The target is a pyridoxamine 5'-phosphate oxidase N-terminal domain-containing protein from Pseudoclavibacter.

Target sequence: MSVDIGELEALWGALKAATETRTPFTLGYLGTVGAAGEPRVRAVILREVDGRSGTVAFATDARTAKVQELARDPRVAITFYDPDRDVQLRLEGAGEIVRDADLRRAAWDGLGEGSKRLYDRSRVPATRVSDVVTDGLGAGEDAAFARFAWIRVAVDALDAIDLSGVEHARCLHSRRSGHWASARLVP

Starting binder: DDDDVDLNFQQVVEVTLEYARAVRRGDPDAERLARIIKRYYRRNYGVDLDDDEVDEIRAAFEDDANR

Computed backbone of the complex, before any changes:
Amino acid sequence: MSVDIGELEALWGALKAATETRTPFTLGYLGTVGAAGEPRVRAVILREVDGRSGTVAFATDARTAKVQELARDPRVAITFYDPDRDVQLRLEGAGEIVRDADLRRAAWDGLGEGSKRLYDRSRVPATRVSDVVTDGLGAGEDAAFARFAWIRVAVDALDAIDLSGVEHARCLHSRRSGHWASARLVP
Amino acid sequence: DDDDVDLNFQQVVEVTLEYARAVRRGDPDAERLARIIKRYYRRNYGVDLDDDEVDEIRAAFEDDANR
Repeated sequence: MSVDIGELEALWGALKAATETRTPFTLGYLGTVGAAGEPRVRAVILREVDGRSGTVAFATDARTAKVQELARDPRVAITFYDPDRDVQLRLEGAGEIVRDADLRRAAWDGLGEGSKRLYDRSRVPATRVSDVVTDGLGAGEDAAFARFAWIRVAVDALDAIDLSGVEHARCLHSRRSGHWASARLVP
Repeated sequence: DDDDVDLNFQQVVEVTLEYARAVRRGDPDAERLARIIKRYYRRNYGVDLDDDEVDEIRAAFEDDANR
């Protein structure tokens, strides 16, 4: 099954499918801007896609560096790759830590129990194993919810590259003032 | 079948779901399954996932399986 990189709605459909089933686009690599302007990147899991508003979302631990980085500089890039089809999809946009209590609670309630357990750990991520660094919140759902962050990205560009054929293809879909335009690019 | 197998994506999904079950049971086989997942991403994406990233993948795939 191929993805027509020239059709914006097909790209949104492929991203949406990655939140509903298990596809290679479920895992993305999120680029953020560090405190000194340096690039930072790590894996994230695509959790929500809305092609009408042009947004994607993921859950993360509020105590991680990416959350502090997004609070300072909202610029993001996310790269997805399907190694079976040889398709790369690059998103660019602005990330937002969702602070609205109702929206954050709704996102939390949409997670499965296994996903909620990711946040039921008092040890602060990315600290030395030999150090016992905790946040003091203890265990249970209230503590886990306090560690949960919901990040929503307003996407303004989708740059898709199809490497599967002898001739590679590339298409850029970009949004300005709420309107999408598409252009074929040299791959 | 394990560290040297060149999995496709559907196969790594099945391993990941088995990993999720092993973690819930406290089964020591979880460590072997995590290594298989990490090898898939190293071979196919060129990246070395850490344990937290593996756990996020597990959680997402488990949520999808329960939908």

All structures and effects here come from comparing computed predictions, and none has been measured.

## Design 1

If N44->M, L49->W and E62->W were made in the starting binder, binding would probably be severely compromised. N44, in helix 2, rests on the target's P83, while loop residue L49 and helix 3 residue E62 only graze the target. The mutant cannot be placed reliably. Two tryptophans may be too bulky for the rim, but the mutations cannot be judged separately. The starting binder remains the current lead.

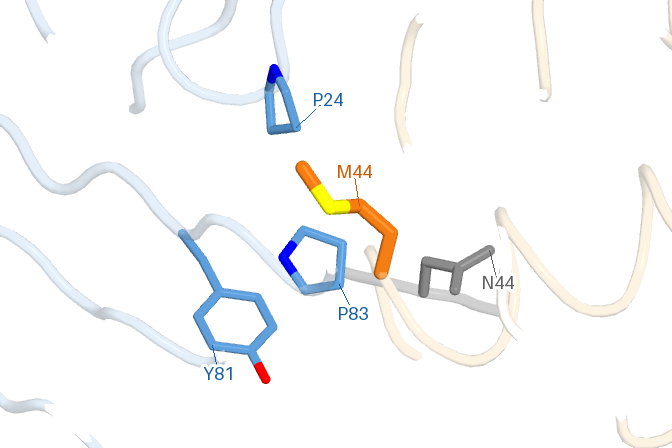
N44->M, with the old side chain gray, the new one orange, and target residues P24, Y81 and P83 blue. These views use one predicted model apiece and draw its polar contacts as dashes; only those that persist from model to model count as bonds in the text.

## Design 2

Swapped into the current lead, A59->H impairs predicted binding. This helix 3 alanine sits against the target's S115 and L118, its backbone hydrogen-bonded to S115. Histidine keeps the packing and bonds to the target's G114 backbone instead, but binder residues D55 and E56 come off L118. The larger side chain may lever that stretch of helix away.

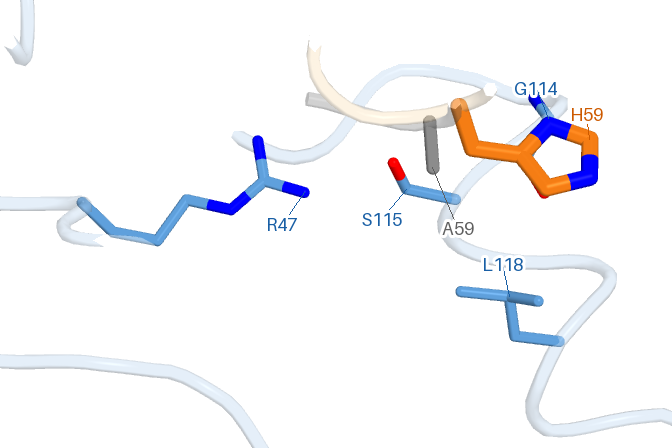
A59->H beside target residues R47, G114, S115 and L118.

## Design 3

Given L49->A, E56->F and R58->P, the model expects greatly diminished binding. In the lead's helix 3, E56 lies against the target's L118 and R58 hydrogen-bonds to its G114 backbone. No convincing complex emerges for the mutant. A mid-helix proline is a natural suspect, since it lacks the amide hydrogen a helix needs, though the other mutations could contribute.

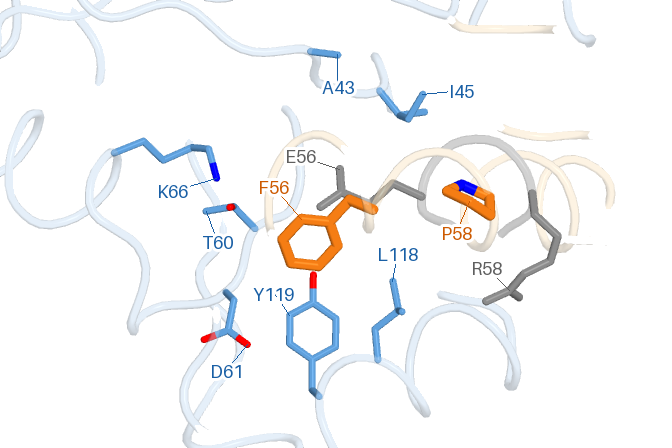
E56->F and R58->P with target residues including A43, I45, L118 and Y119.

## Design 4

If the lead carried L49->F, D52->T and D63->I, predicted binding would be far weaker. Both aspartates belong to helix 3 and form salt bridges, D52 with the target's R121 and D63 with its R47. D63 also hydrogen-bonds to the target's S115 and G112 backbone. The mutant's position is uncertain, but neither replacement is charged and isoleucine's side chain cannot hydrogen-bond, so lost polar anchoring is plausible.

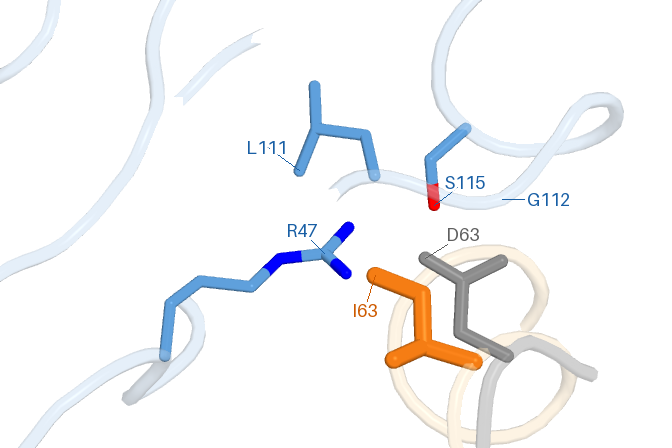
D63->I, overlaid on the lead's pose, with target residues R47, L111, G112 and S115.

## Design 5

Introduced together, Y40->I, E56->L and E62->Q sharply reduce modelled binding. Y40, in helix 2, only brushes the target's P83, E62 is similarly peripheral, and E56 contacts the target's L118. There is no dependable new pose to inspect. Removing two acids from helix 3 might weaken its attraction to this arginine-rich surface.

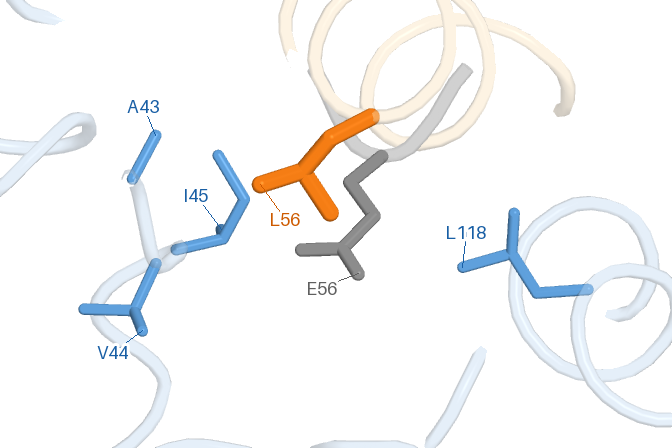
E56->L among target residues A43, V44, I45 and L118.

## Design 6

Given E62->H alone, binding is expected to diminish. The glutamate just reaches the target's G114 and R117, whereas histidine holds no lasting contact. Elsewhere the binder gains some interactions, including Y45 against the target's Y29, but D63 loses its salt bridge to the target's R47 and D55 leaves the target's L118. The cost therefore looks indirect, paid by neighbours along helix 3.

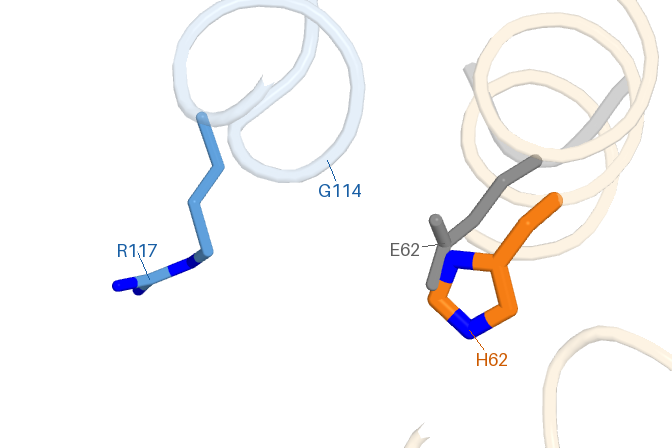
E62->H near target residues G114 and R117.

## Design 7

If A65->E were made, predicted binding would improve. Either side chain at this position in the binder's C-terminal tail only skims the target's R22, but the binder's F61 gains a backbone hydrogen bond to that arginine. Nearby negative charge may help settle R22, even without a salt bridge. This design becomes the current lead.

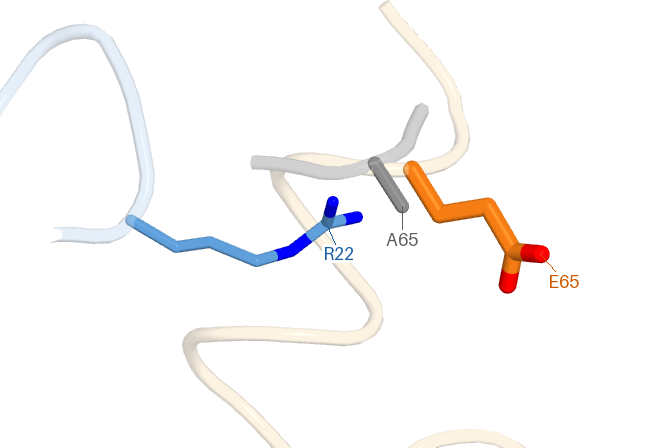
A65->E next to target residue R22.

## Design 8

Placed in the current lead, F9->M, A59->M and D64->M badly impair computed binding. F9, in helix 1, covers the target's R22, T23 and P24, and D64, in the tail, meets its T21 and R22. With the methionines, the model settles on no clear arrangement. Losing a flat ring at 9 could matter, as could crowding at 59, where histidine was also unfavorable.

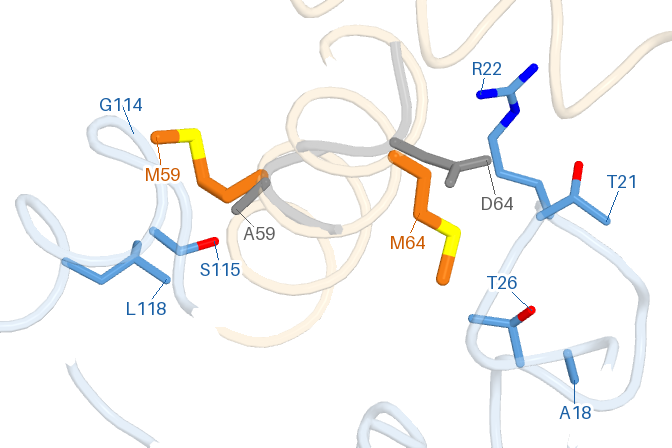
D64->M and A59->M with target residues including T21, R22, S115 and L118.

## Design 9

Given F9->P alone, the model expects much weaker binding. Proline removes the ring lying across the target's R22, T23 and P24, and the binder no longer docks with any certainty. Position 9 evidently matters, though lost packing cannot be separated from proline's constraint on the backbone of helix 1.

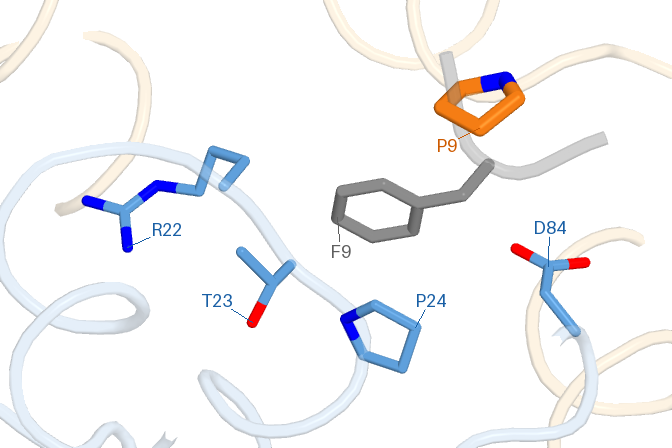
F9->P beside target residues R22, T23, P24 and D84.

## Design 10

If F9->Y, E53->D and E65->F were made, modelled binding would suffer heavily. Tyrosine adds a hydroxyl to the ring by the target's P24, aspartate shortens the helix 3 side chain that hydrogen-bonds to the target's A43 backbone, and phenylalanine removes the newly gained charge. Without a trustworthy pose I cannot apportion the damage, and even the conservative mutations may contribute.

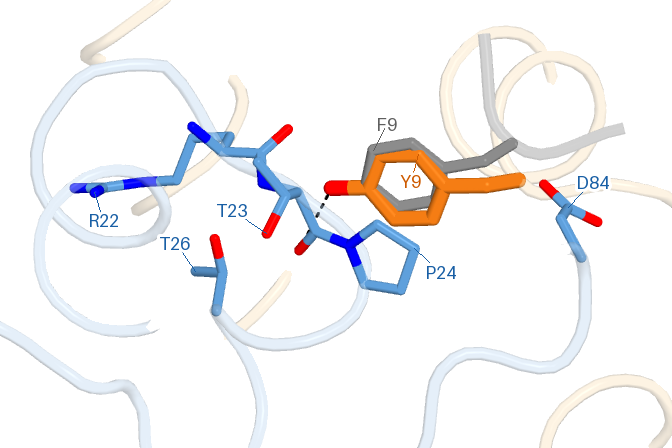
F9->Y with target residues R22, T23, P24, T26 and D84.

## Design 11

Swapped into the lead, R24->N, Y41->F and D55->P greatly weaken predicted binding. The binder's R24, in helix 1, has no persistent target partner. Y41, in helix 2, lightly touches the target's L27, and D55 leans on its L118. The new contacts are unresolved, but another proline within helix 3 suggests a distorted helix as one cause.

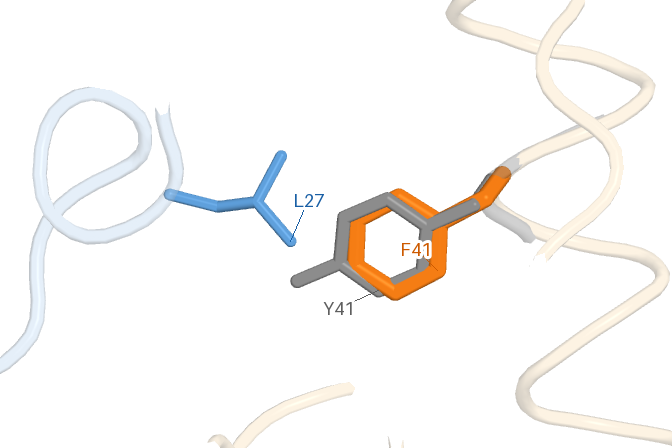
Y41->F, superimposed on the lead's pose, beside target residue L27.

## Design 12

With Y41->K, F61->L and D63->K, binding is expected to fall steeply. F61, in helix 3, lies against the target's R22 and T26, and leucine offers less surface there. Lysine at 63 would put a positive charge opposite the target's R47, turning a salt bridge into repulsion. That is chemical inference, since the mutant finds no well-defined position.

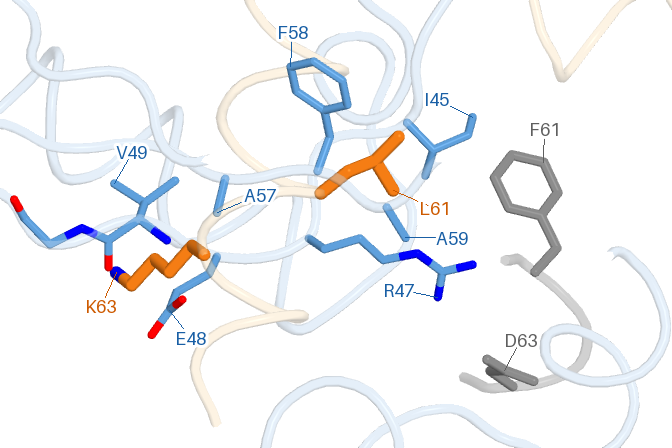
D63->K and F61->L, overlaid on the lead's pose, with target residues including I45, R47, E48 and V49.

## Design 13

If T16->V, Y45->H and D64->Y were made, predicted binding would be stronger. Position 16, in helix 1, has no regular target contact before or after. In helix 2, H45 trades tyrosine's hydrogen bonds to the target's P24 and Y81 backbones for a bond and packing with its Y29, while still resting on Y81 and P83.

In the tail, Y64 keeps the contacts with the target's T21 and R22, spreads onto T19 and T26, and hydrogen-bonds to the L46 backbone. That wider footprint may outweigh the binder's E56 easing off the target's L118, although no mutation is isolated. All three pass into the current lead.

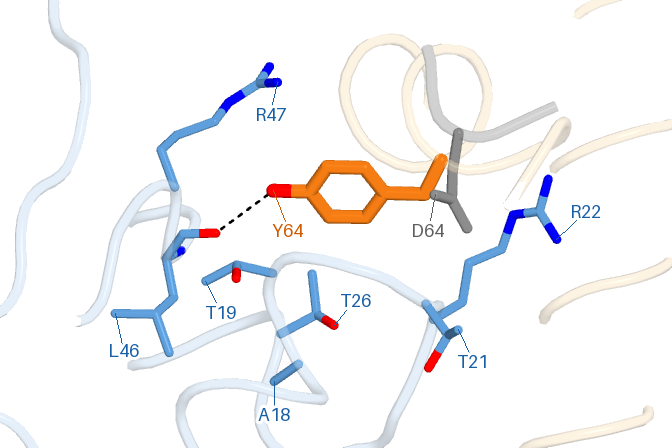
D64->Y among target residues including T19, T21, R22, T26 and L46.

## Design 14

Added to the current lead, E53->Q, I57->K and A59->K severely impair computed binding. These helix 3 positions normally meet the target at A43, at L27, and at S115 and L118, respectively. No reliable complex is predicted. Lysine seems ill suited both to the hydrophobic contact at 57 and to the close fit at 59, and all three mutations make the helix less negative near target arginines.

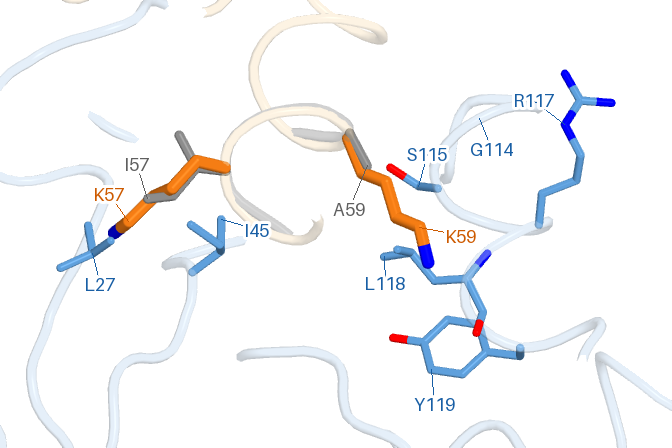
A59->K and I57->K, laid onto the lead's pose, with target residues including L27, I45, S115 and L118.

## Design 15

Given N8->T, Q10->D and N66->D, the model expects improved binding. Loop position 8 still only brushes the target's D84, and position 10, in helix 1, remains without a steady partner. In the tail, however, D66 forms a salt bridge with the target's R22, where asparagine held nothing. Its neighbours engage further too: Y64 reaches the target's E20 and bonds through its backbone to R22, and E65 pairs backbones with E20. The salt bridge is the likeliest explanation, though untested alone. The current lead takes all three mutations.

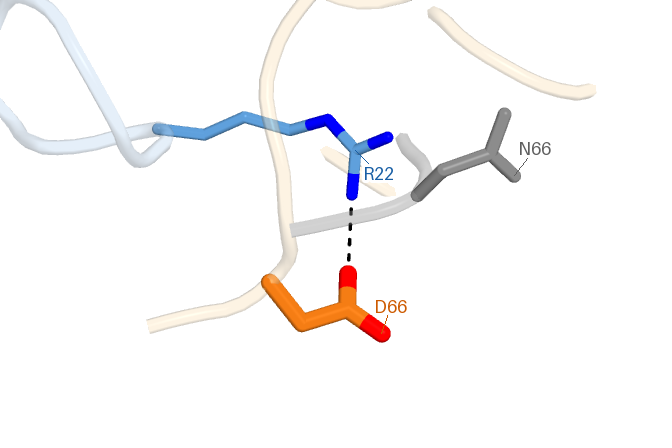
N66->D beside target residue R22, with the previous binder laid onto the new pose.

## Design 16

If V13->E, E56->I and E65->R were made, binding would be expected to weaken. E13, in helix 1, keeps valine's packing on the target's R22 and adds a salt bridge, I56 settles on the target's I45, and R65 preserves the backbone bonds at its position. But the binder's D52 loses its salt bridge to the target's R121, while D55 and F61 lose their packing on the target's L118 and T26. The local gains apparently do not repay these losses along helix 3, and the lead is unchanged.

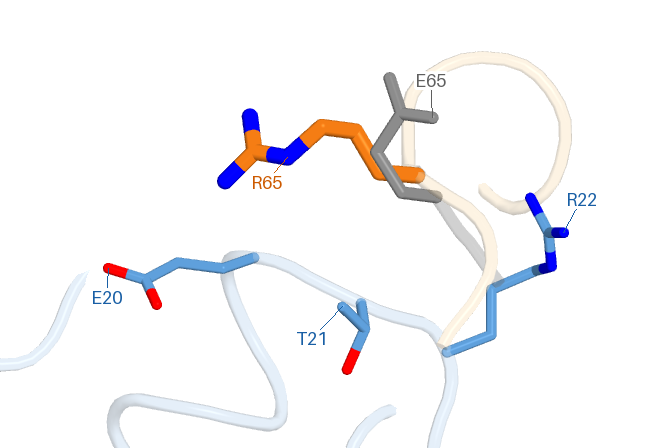
E65->R with target residues E20, T21 and R22.

## What the predictions favor

The best design overall is design 15, which carries N8->T, Q10->D, T16->V, Y45->H, D64->Y, A65->E and N66->D. Its interface is confidently modelled, and its predicted binding is far better than the starting binder's.

Final sequence: DDDDVDLTFDQVVEVVLEYARAVRRGDPDAERLARIIKRYYRRNHGVDLDDDEVDEIRAAFEDYEDR

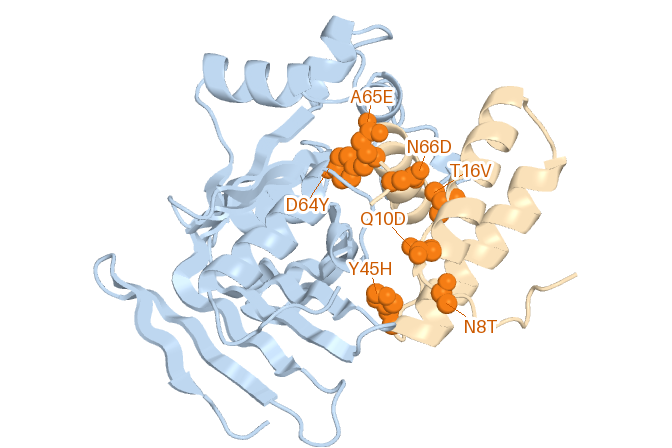
The final complex, with the target pale blue, the binder pale orange, and side chains that differ from the start as orange spheres.

The predictions favor a binder that surrounds the target's R22 loop with aromatic rings at 9, 61 and 64, aliphatic side chains at 13 and 17, and acids at 65 and 66. Every improvement includes a mutation in the tail beside that loop. From helix 2, Y41 covers the target's L27, and H45 offers a hydrogen-bonding ring to its Y29, Y81 and P83 patch.

Along helix 3, the favored pattern is acids at 52 and 63 for the target's R121 and R47, glutamate at 53 for its A43 backbone, a hydrophobic residue at 57 for its L27, and a small one at 59 against its S115 and L118.

The predictions disfavor replacing F9, enlarging A59, and putting proline into helix 3 or stripping its acids, even the peripheral E62. Only positions 9, 59, 62 and 65 are tested singly, so the other preferences are inferred from contacts and combined mutations. A new contact appears most useful when it leaves the salt bridges of helix 3 intact.